# Side-chain replacements in a nanobody against an ArsR family regulator

The surface covered by the nanobody was formed by helices, the loops beside them and the edge of a pair of strands, with acidic and polar side chains interspersed among leucines and aromatic rings. It belonged to an ArsR family transcriptional regulator from Actinomycetes, represented here by a sequence that may be a single domain.

Target sequence: MARSAVTRTSQGGEPAQPPSAPARPLRDQYVQVMKALADPVRLDMLRLIGSGDEYACTALETELPVGKSTISYHVKILNHAGLLSVQRRGRNFFYTVHKDVLDFYAPGILERLALALDSE

Starting nanobody: QVQLQESGGGLVQAGGSLRLSCAASGSSRIVYAYGWYRQAPGKEREFVATIGQLGRTKYADSVKGRFTISRDNAKNTVYLQMNSLKPEDTAVYYCAVRLNASYADPDDFDYWGQGTQVTVSS

Predicted complex (target, then binder):
């Protein structure tokens, strides 16, 4: 039996955890997600981005009363918590919400945020 | 293929009110933004108001405090409540929709209505 050594790979955002290391306790991940959700701008971002498949940064700039650098700051927090992915295409950024992660930690939150907006 | 149908235009005395509606049909896609624009004879089409997904509104300075944009997502409809109308508000009013948030230019609207005439007499 020949098996290659497993090398830990780390990039920006969430660090990779090798198979031989303990998984992060659910409580710690839960706290990290809840901290990321505890901001009105980030809740608005999740509602916007989560309404479709992906969302351009420039579109968020038109929807939110904050500048590009503030959006980037909030995106980093959400991305680190595993709640969204960032894709660069040229000089533009595009965001996708991980609805499965969000539904696991905060079930129904996007629906409730939509209700708060859509109450006539 | 999306169809936009404006309604509610007409003739009104200065100081009066009108409510424009624009219903979007022919697509199940999310409407990311609605806009109202207007064009008077011999002038360029000008921005009036926009409303985004979160209900954030923007208005041209010339209409702030008099016009209110709103949307009903269940009906795929945008409204423009126009109060304290002035003769200079006379124009053809166009609604517009943006159906995609994944393009880099959020100020492009994908579809435009045919327009509805608003005439404000003194």
């Amino acid at each position: 039996m020949a098996r290659s050594a497993v090398t830990r790979t780390s990039q920006g955002g969430e660090p990779a955890q090798p198979p031989s290391a303990p998984a992060r306790p659910l409580r710690d991940q839960y706290v990290q997600v809840m901290k990321a959700l505890a901001d009105p701008v980030r809740l608005d971002m999740l509602r916007l981005i989560g309404s479709g498949d992906e969302y351009a940064c420039t579109a968020l700039e038109t929807e939110l009363p904050v500048g590009k650098s503030t959006i980037s700051y909030h995106v980093k927090i959400l991305n680190h918590a595993g709640l969204l992915s960032v894709q660069r295409r040229g000089r533009n950024f595009f965001y996708t919400v991980h609805k499965d992660v969000l539904d696991f930690y905060a079930p129904g939150i996007l629906e409730r945020l939509a209700l708060a907006l859509d109450s006539e | 293929q999306v169809q936009l149908q404006e309604s509610g235009g007409g003739l009104v005395q200065a100081g009066g009110s009108l409510r424009l509606s624009c219903a979007a049909s022919g697509s199940s896609r999310i409407v990311y933004a609605y806009g109202w624009y207007r064009q008077a004879p011999g002038k360029e089409r000008e921005f009036v108001a926009t409303i985004g997904q979160l209900g954030r509104t923007k208005y041209a300075d010339s209409v702030k405090g008099r016009f209110t944009i709103s949307r009903d997502n269940a009906k795929n409809t945008v409204y423009l409540q126009m109060n304290s109308l002035k003769p200079e508000d006379t124009a053809v009013y166009y609604c517009a929709v943006r159906l995609n948030a994944s393009y880099a230019d959020p100020d492009d609207f994908d579809y435009w209505g045919q327009g509805t005439q608003v005439t404000v007499s003194s």

Every structure and effect below was computed, and none was measured in a laboratory. Residues are numbered sequentially along each chain, not by an antibody convention.

At the outset, all three of the nanobody's binding loops reached the target. Ile30 and Tyr32 in CDR1 lay against the target's Ser51 and Tyr55, Gln53 and Leu54 in CDR2 met its Leu48, and CDR3 ran along its surface from Glu54 to Thr62. Each step was made on the current lead, the best design up to that point.

## Step 1: Tyr32Gln and Arg98Val

The nanobody's Tyr32 rested against target Tyr55, while Arg98 in CDR3 only grazed target Ala59 and Thr62. Replacing them with glutamine and valine brought a large predicted loss, and the starting design remained the lead. The variant could not be placed reliably on the target. Removing an aromatic ring from beside Tyr55 was a plausible cause, but the paired replacements could not be judged separately.

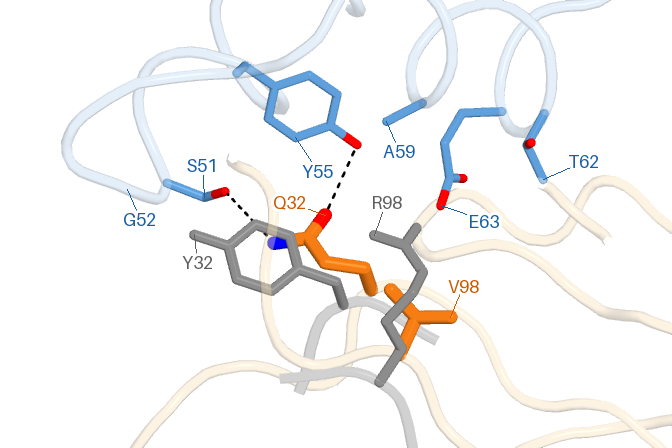
Tyr32Gln and Arg98Val near target Tyr55, Ala59 and Thr62, with old side chains in gray, new ones in orange and target residues in blue. Here and below, any dashes link polar atoms that lie close in one sampled model; a bond that most other predictions lack is treated as absent in the text.

## Step 2: Ala104Thr

Ala104 in CDR3 made a hydrogen bond to target Thr58 through its backbone. Threonine at this position was predicted to be beneficial and was carried forward.

Thr104 packed against target Asn92, which its larger side chain could presumably reach more easily. Elsewhere in the nanobody, Tyr103 settled against target Thr58, and Arg56 engaged target Leu64 and the backbone of Thr62, while Pro106 lost its packing on Thr62. The gain may therefore have come partly from a resettling of the wider interface.

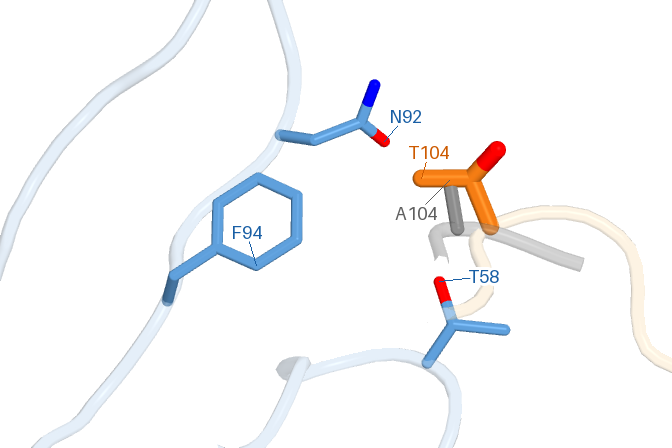
Ala104Thr beside target Thr58, Asn92 and Phe94.

## Step 3: Leu54His

Leu54 in CDR2 lay against target Asp44, Leu48 and Leu117, and its backbone hydrogen-bonded to target Glu63. With histidine in its place, the modelled interaction became much weaker, and the replacement was dropped. No dependable binding arrangement emerged. A flat, polar imidazole was probably a poor substitute for a branched hydrocarbon that nestled against the target's leucines.

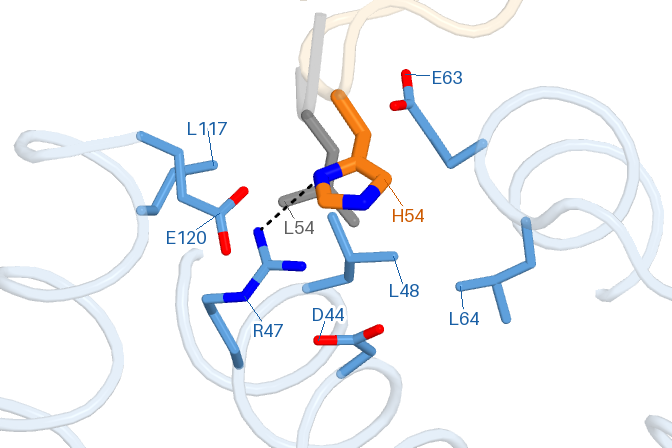
Leu54His among target Asp44, Leu48, Glu63 and Leu117.

## Step 4: Leu54Asn and Tyr103Asp

The same nanobody leucine became asparagine, and Tyr103 became aspartate. This CDR3 tyrosine had covered target Thr58 and Ala59 and hydrogen-bonded to Thr62. The pair scored far below the current lead and was discarded.

The model gave no trustworthy complex. Asparagine resembles leucine in size but is polar, and aspartate added negative charge near an already acidic surface. Either could have been responsible.

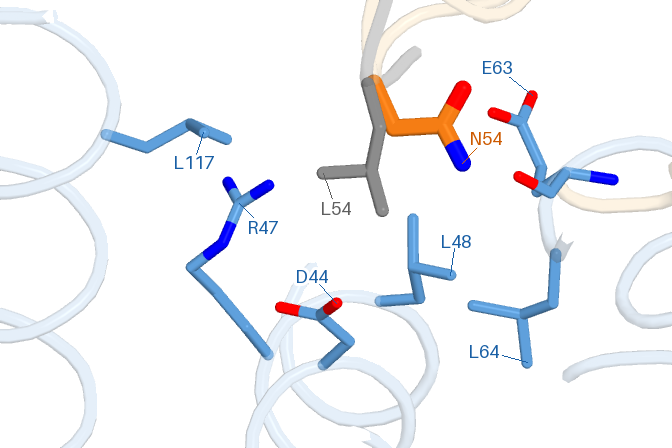
Leu54Asn near target Asp44, Leu48 and Leu117, with the variant laid onto the earlier design's pose.

## Step 5: Gly52Ile and Pro106Ala

Both nanobody residues were at the margins of contact, Gly52 in CDR2 brushing target Glu63 and Pro106 in CDR3 brushing target Thr58 and Thr62. Isoleucine and alanine together were predicted to be strongly deleterious, so neither was kept.

The variant's position on the target was uncertain, and such faint contacts did not explain the result. Glycine permits tight spacing and proline restrains the backbone, so either replacement might have altered a loop's shape.

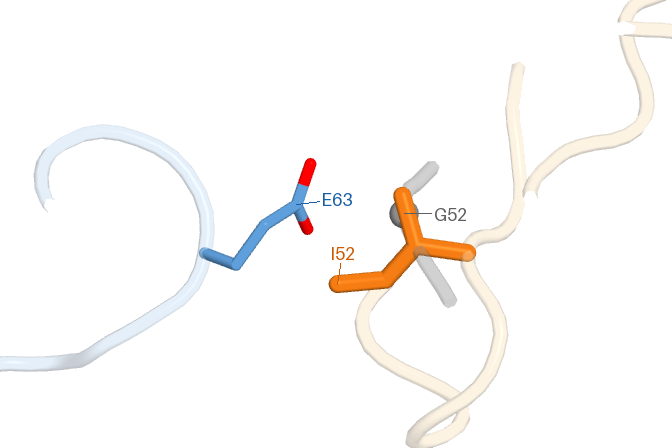
Gly52Ile beside target Glu63.

## Step 6: Ser102Leu and Thr104Ser

In CDR3, Ser102 made only glancing contact with target Glu54, Ala56 and Phe94, and Thr104 leaned on target Asn92. The variant with leucine and serine outperformed the current lead in silico and took its place.

Leu102 packed against target Glu54 and Phe94, whereas Ser104 merely skimmed Thr58. The nanobody's Tyr103 exchanged packing on target Thr58 for a backbone hydrogen bond and also packed on Thr62, while CDR2 gave up some contact with target Glu63 and Leu64. Covering a phenylalanine with a nonpolar side chain was an attractive explanation, although neither replacement was tested alone.

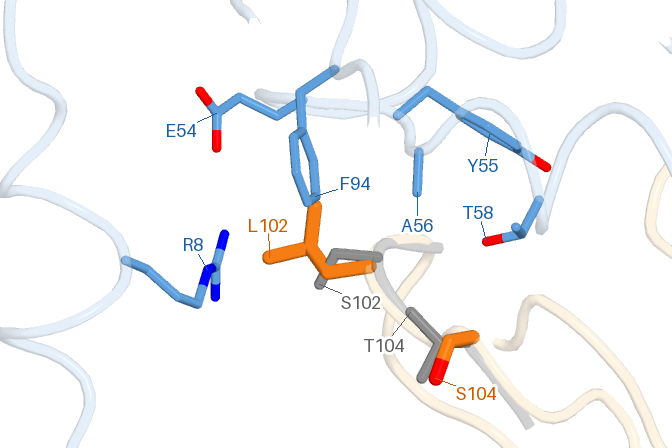
Ser102Leu and Thr104Ser near target Glu54, Thr58 and Phe94, with the old binder laid onto the new pose.

## Step 7: Arg56Tyr and Tyr103Val

Arg56 in CDR2 hydrogen-bonded to the target backbone at Thr62 and Leu64 and lay against Pro65. Tyr103 packed on target Ala59 and Thr62, with its backbone bonded to Thr58. Tyrosine at 56 and valine at 103 produced a predicted gain, and both entered the lead.

Tyr56 spread across target Asp44, Glu63, Leu64 and Pro65 and hydrogen-bonded to Asp44, while the compact Val103 fitted against Thr58 and Ala59. The nanobody's Lys58 formed hydrogen bonds to the target backbone at Glu61 and Leu64, and its Gln53 traded a bond to target Ser51 for one to Glu63. Tyrosine plausibly suited this mixed patch by offering both a broad ring and a polar tip, though valine may have shared the credit.

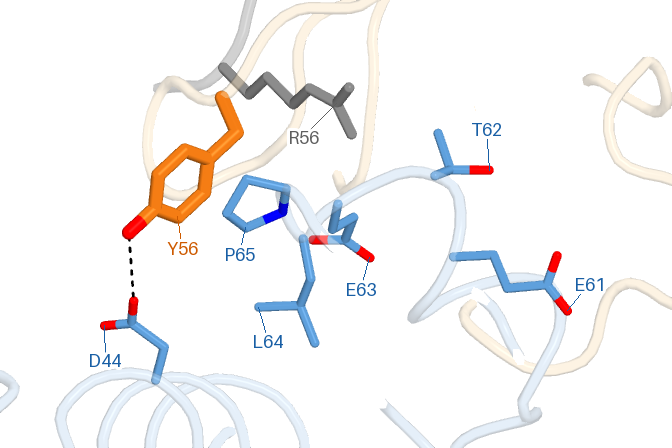
Arg56Tyr near target Asp44, Glu63, Leu64 and Pro65.

## Step 8: Ala33Gly and Tyr56His

Ala33 in CDR1, which scarcely reached target Thr62, became glycine. The nanobody's Tyr56, spanning target Asp44 and the stretch from Glu63 to Pro65, became histidine. This design underperformed badly in silico and was set aside, having no well-defined placement on the target. The shorter histidine may have failed to bridge that patch, or glycine may have loosened CDR1.

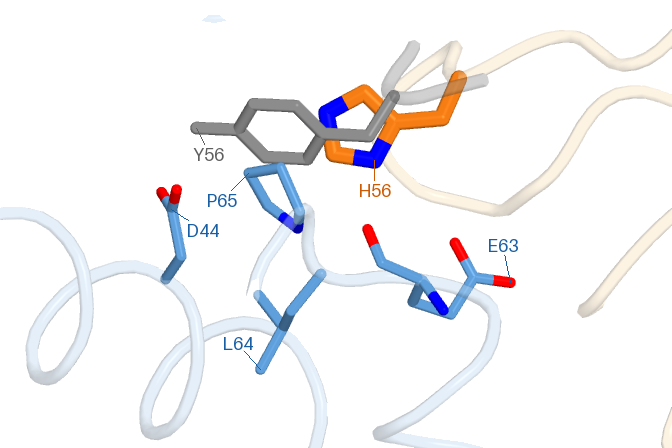
Tyr56His near target Asp44, Leu64 and Pro65.

## Step 9: Tyr32Asp

The nanobody's Tyr32, still resting on target Tyr55, was changed to aspartate alone. A large loss was predicted, and the lead stood. No reliable complex was obtained. Aspartate offered no ring to lay against Tyr55, and its charge may have been unwelcome near target Glu63.

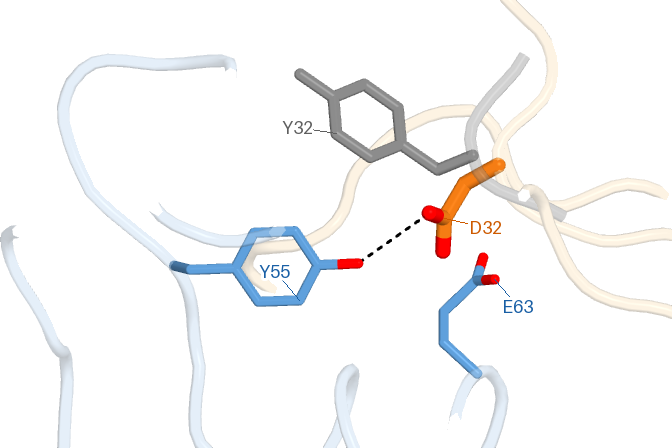
Tyr32Asp beside target Tyr55 and Glu63.

## Step 10: Tyr32His

Histidine was next to replace the nanobody tyrosine that packed on target Tyr55. The change was predicted to be neutral, and the lead kept Tyr32.

His32 preserved the packing and added a hydrogen bond to Tyr55, while the nanobody's Val103 slipped off target Thr58. Compared with aspartate, and less conclusively with glutamine, this suggested that a flat aromatic side chain mattered here. The extra hydrogen bond brought no evident net benefit.

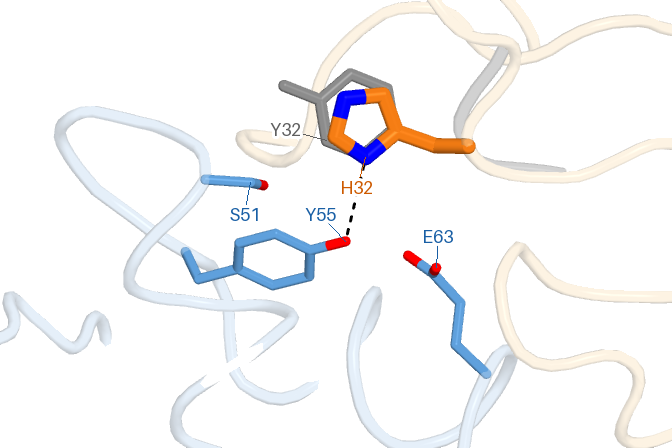
Tyr32His near target Ser51, Tyr55 and Glu63.

## Step 11: Gln53Lys and Leu54Trp

Gln53 in CDR2 packed on target Leu48 and hydrogen-bonded to Tyr55 and Glu63, while its neighbor Leu54 met target Asp44, Leu48 and Leu117. With lysine and tryptophan installed, the modelled interaction weakened sharply, and both were rejected.

The prediction did not settle on a credible arrangement. Lysine cannot accept hydrogen bonds as glutamine's amide can, and tryptophan may have been too bulky for the leucine's site. Nearby acidic residues did not guarantee a benefit from positive charge.

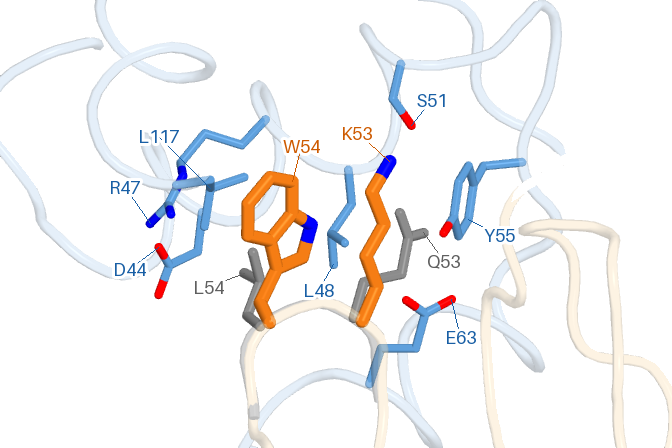
Gln53Lys and Leu54Trp near target Asp44, Leu48, Tyr55 and Glu63, with the variant laid onto the earlier design's pose.

## Step 12: Tyr32Gly and Leu102Ile

The nanobody's Tyr32 covered target Tyr55, and its Leu102 covered target Glu54 and Phe94. Glycine and isoleucine at these positions scored far below the lead and went no further. With no dependable complex to inspect, loss of the ring at 32 was a reasonable suspect, in keeping with the earlier steps. The contribution of isoleucine remained unknown.

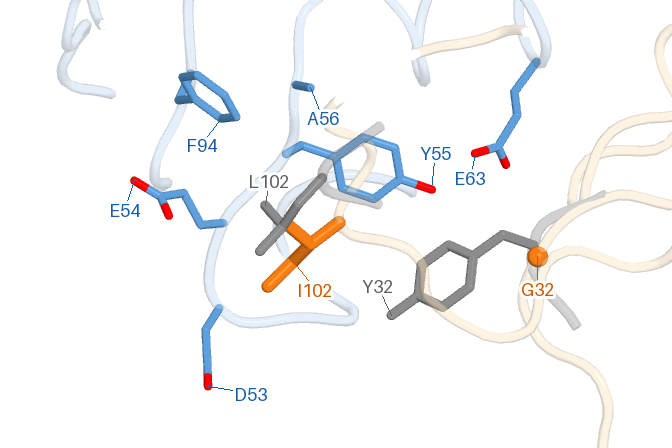
Tyr32Gly and Leu102Ile near target Glu54, Tyr55 and Phe94, with the variant laid onto the earlier design's pose.

## Step 13: Tyr56Val and Leu102Ile

Isoleucine again replaced the nanobody leucine on target Glu54 and Phe94, now alongside valine in place of Tyr56, which bonded to target Asp44 and covered Leu64 and Pro65. The combination was predicted to be highly deleterious and was not retained.

Its placement on the target was unresolved. Valine lacked tyrosine's reach and hydroxyl, while isoleucine branches closer to the backbone than leucine and may have fitted differently. Both isoleucine variants had also lost a contacting tyrosine, so neither isolated position 102.

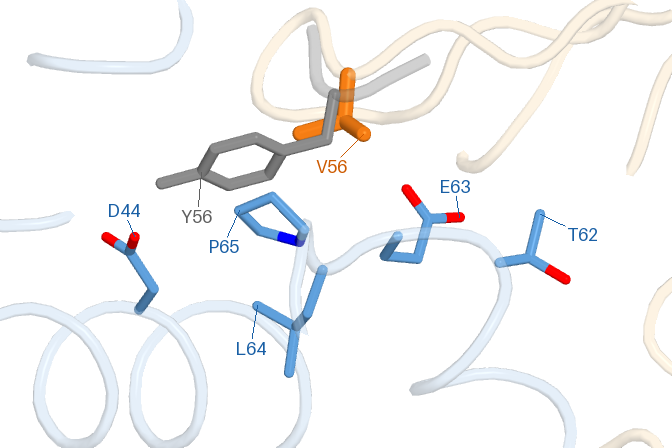
Tyr56Val near target Asp44, Leu64 and Pro65.

## Step 14: Gln53His and Leu102Phe

Rings replaced the nanobody's Gln53, which touched target Leu48, Tyr55 and Glu63, and its Leu102, which touched target Glu54 and Phe94. The result was a large predicted loss that left the lead unchanged. No convincing complex formed in the model. Histidine may have misplaced the hydrogen-bonding groups, or phenylalanine may have crowded its site.

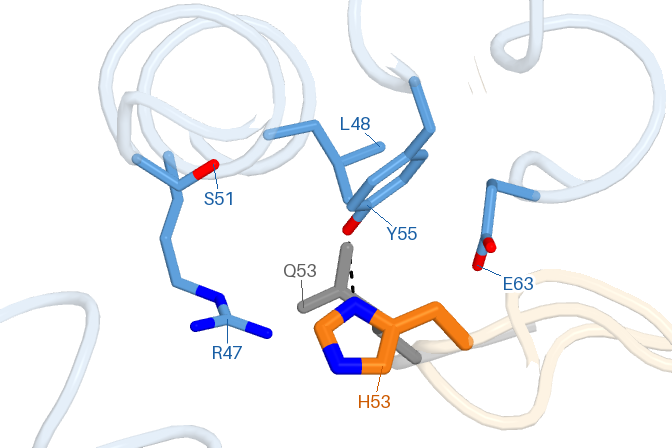
Gln53His near target Leu48, Tyr55 and Glu63.

## Step 15: Ala33Leu and Ala101Pro

The nanobody's Ala33 lay just within reach of target Thr62. Ala101 in CDR3 packed on target Tyr55 and shared a backbone-to-backbone hydrogen bond with target Ala56. With leucine at 33 and proline at 101, the modelled interaction grew stronger, and this design became the lead.

Leu33 packed against Thr62, and Pro101 preserved both of alanine's interactions. Proline has no backbone NH, so the bond presumably used its carbonyl. The nanobody's Leu102 gained contact with target Tyr55, although its Gln53 lost hydrogen bonding to Glu63. Better filling by leucine, a stiffer CDR3, or both could explain the gain.

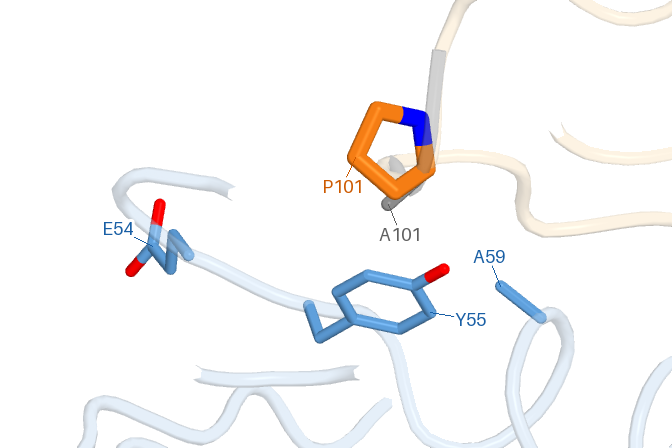
Ala101Pro beside target Glu54, Tyr55 and Ala59.

## Step 16: Pro101Tyr and Ser104Asn

Pro101 held CDR3 against target Tyr55 and the backbone of Ala56, while Ser104 lightly touched target Thr58 and Asn92. The tyrosine and asparagine variant greatly underperformed in silico and was abandoned. It could not be positioned with confidence. A site that had accommodated alanine and proline may have lacked room for tyrosine, though asparagine could also have interfered.

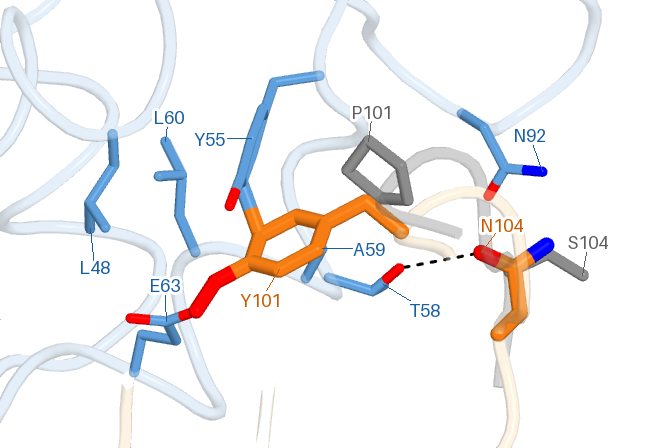
Pro101Tyr and Ser104Asn near target Tyr55, Thr58 and Asn92.

## Step 17: Ile30Arg and Arg98His

By this stage the nanobody's Ile30 only grazed target Ser51, and its Arg98 hydrogen-bonded to target Thr62. Arginine at 30 with histidine at 98 scored far below the current lead, and neither was adopted.

Arg30 formed a salt bridge with target Asp118, packed on Leu117 and hydrogen-bonded to its backbone, but His98 made no lasting contact. The nanobody's Leu54 gained packing on Leu117, and its Pro106 moved from target Thr58 to Thr62. Meanwhile its Leu102 and Val103 lost their hold on target Tyr55 and Ala59, respectively. The new peripheral contacts apparently could not offset the disturbance along CDR3.

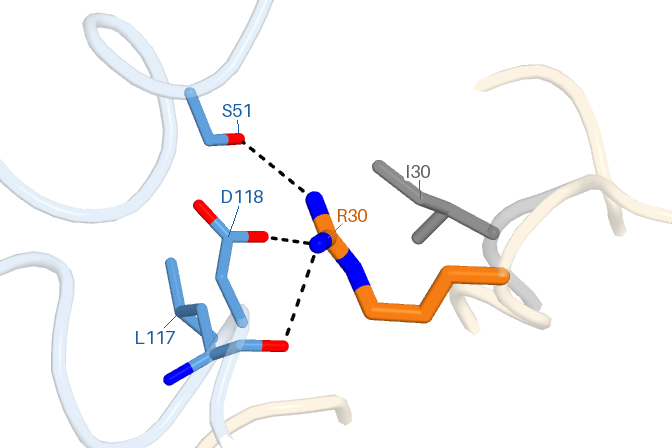
Ile30Arg near target Ser51, Leu117 and Asp118.

## The resulting design

The best design overall came from step 15. It carried Ala33Leu, Arg56Tyr, Ala101Pro, Ser102Leu, Tyr103Val and Ala104Ser, scored far above the starting nanobody, and had a confidently predicted interface.

Final nanobody: QVQLQESGGGLVQAGGSLRLSCAASGSSRIVYLYGWYRQAPGKEREFVATIGQLGYTKYADSVKGRFTISRDNAKNTVYLQMNSLKPEDTAVYYCAVRLNPLVSDPDDFDYWGQGTQVTVSS

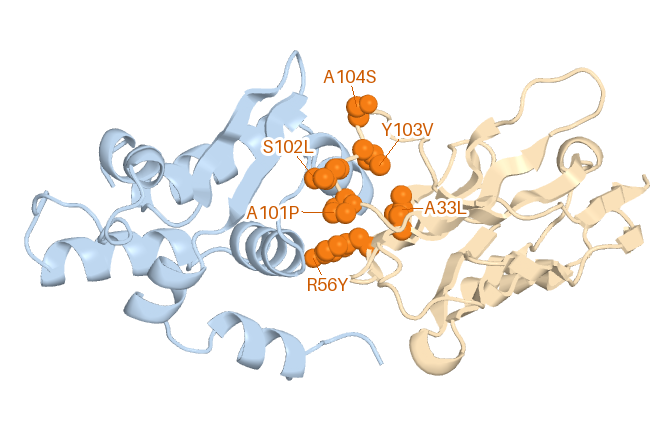
The whole final complex, with the target in pale blue, the nanobody in pale orange and side chains that differ from the start as orange spheres.

## What this target wants from a binder

The predictions favored close packing around target Tyr55. This came from an aromatic residue at nanobody position 32, either tyrosine or histidine, and a compact residue at 101 whose backbone bonded to target Ala56. Leucine at 102 extended the coverage to target Glu54 and Phe94.

In CDR2, the favored design used glutamine at 53 to touch target Leu48 and bond to Tyr55, and leucine at 54 to meet target Asp44, Arg47 and Leu48. Its Tyr56 linked target Asp44 to Leu64 and Pro65, while its Lys58 bonded to the target backbone. Along the target's helix from Thr58 to Thr62, the nanobody supplied nonpolar Leu33, Val103 and Pro106, together with a hydrogen bond from Arg98.

The clearest things to avoid, each predicted from a single replacement, were aspartate at nanobody position 32 and histidine at 54. Paired replacements argued more tentatively against other departures from Leu54, shorter side chains at 56, bulk at 52 or 101, negative charge at 103, and changes to Gln53, Arg98 or Leu102. Overall, the predictions favored well-fitted nonpolar and aromatic contacts supported by hydrogen bonds, and an added polar contact did not by itself ensure a gain.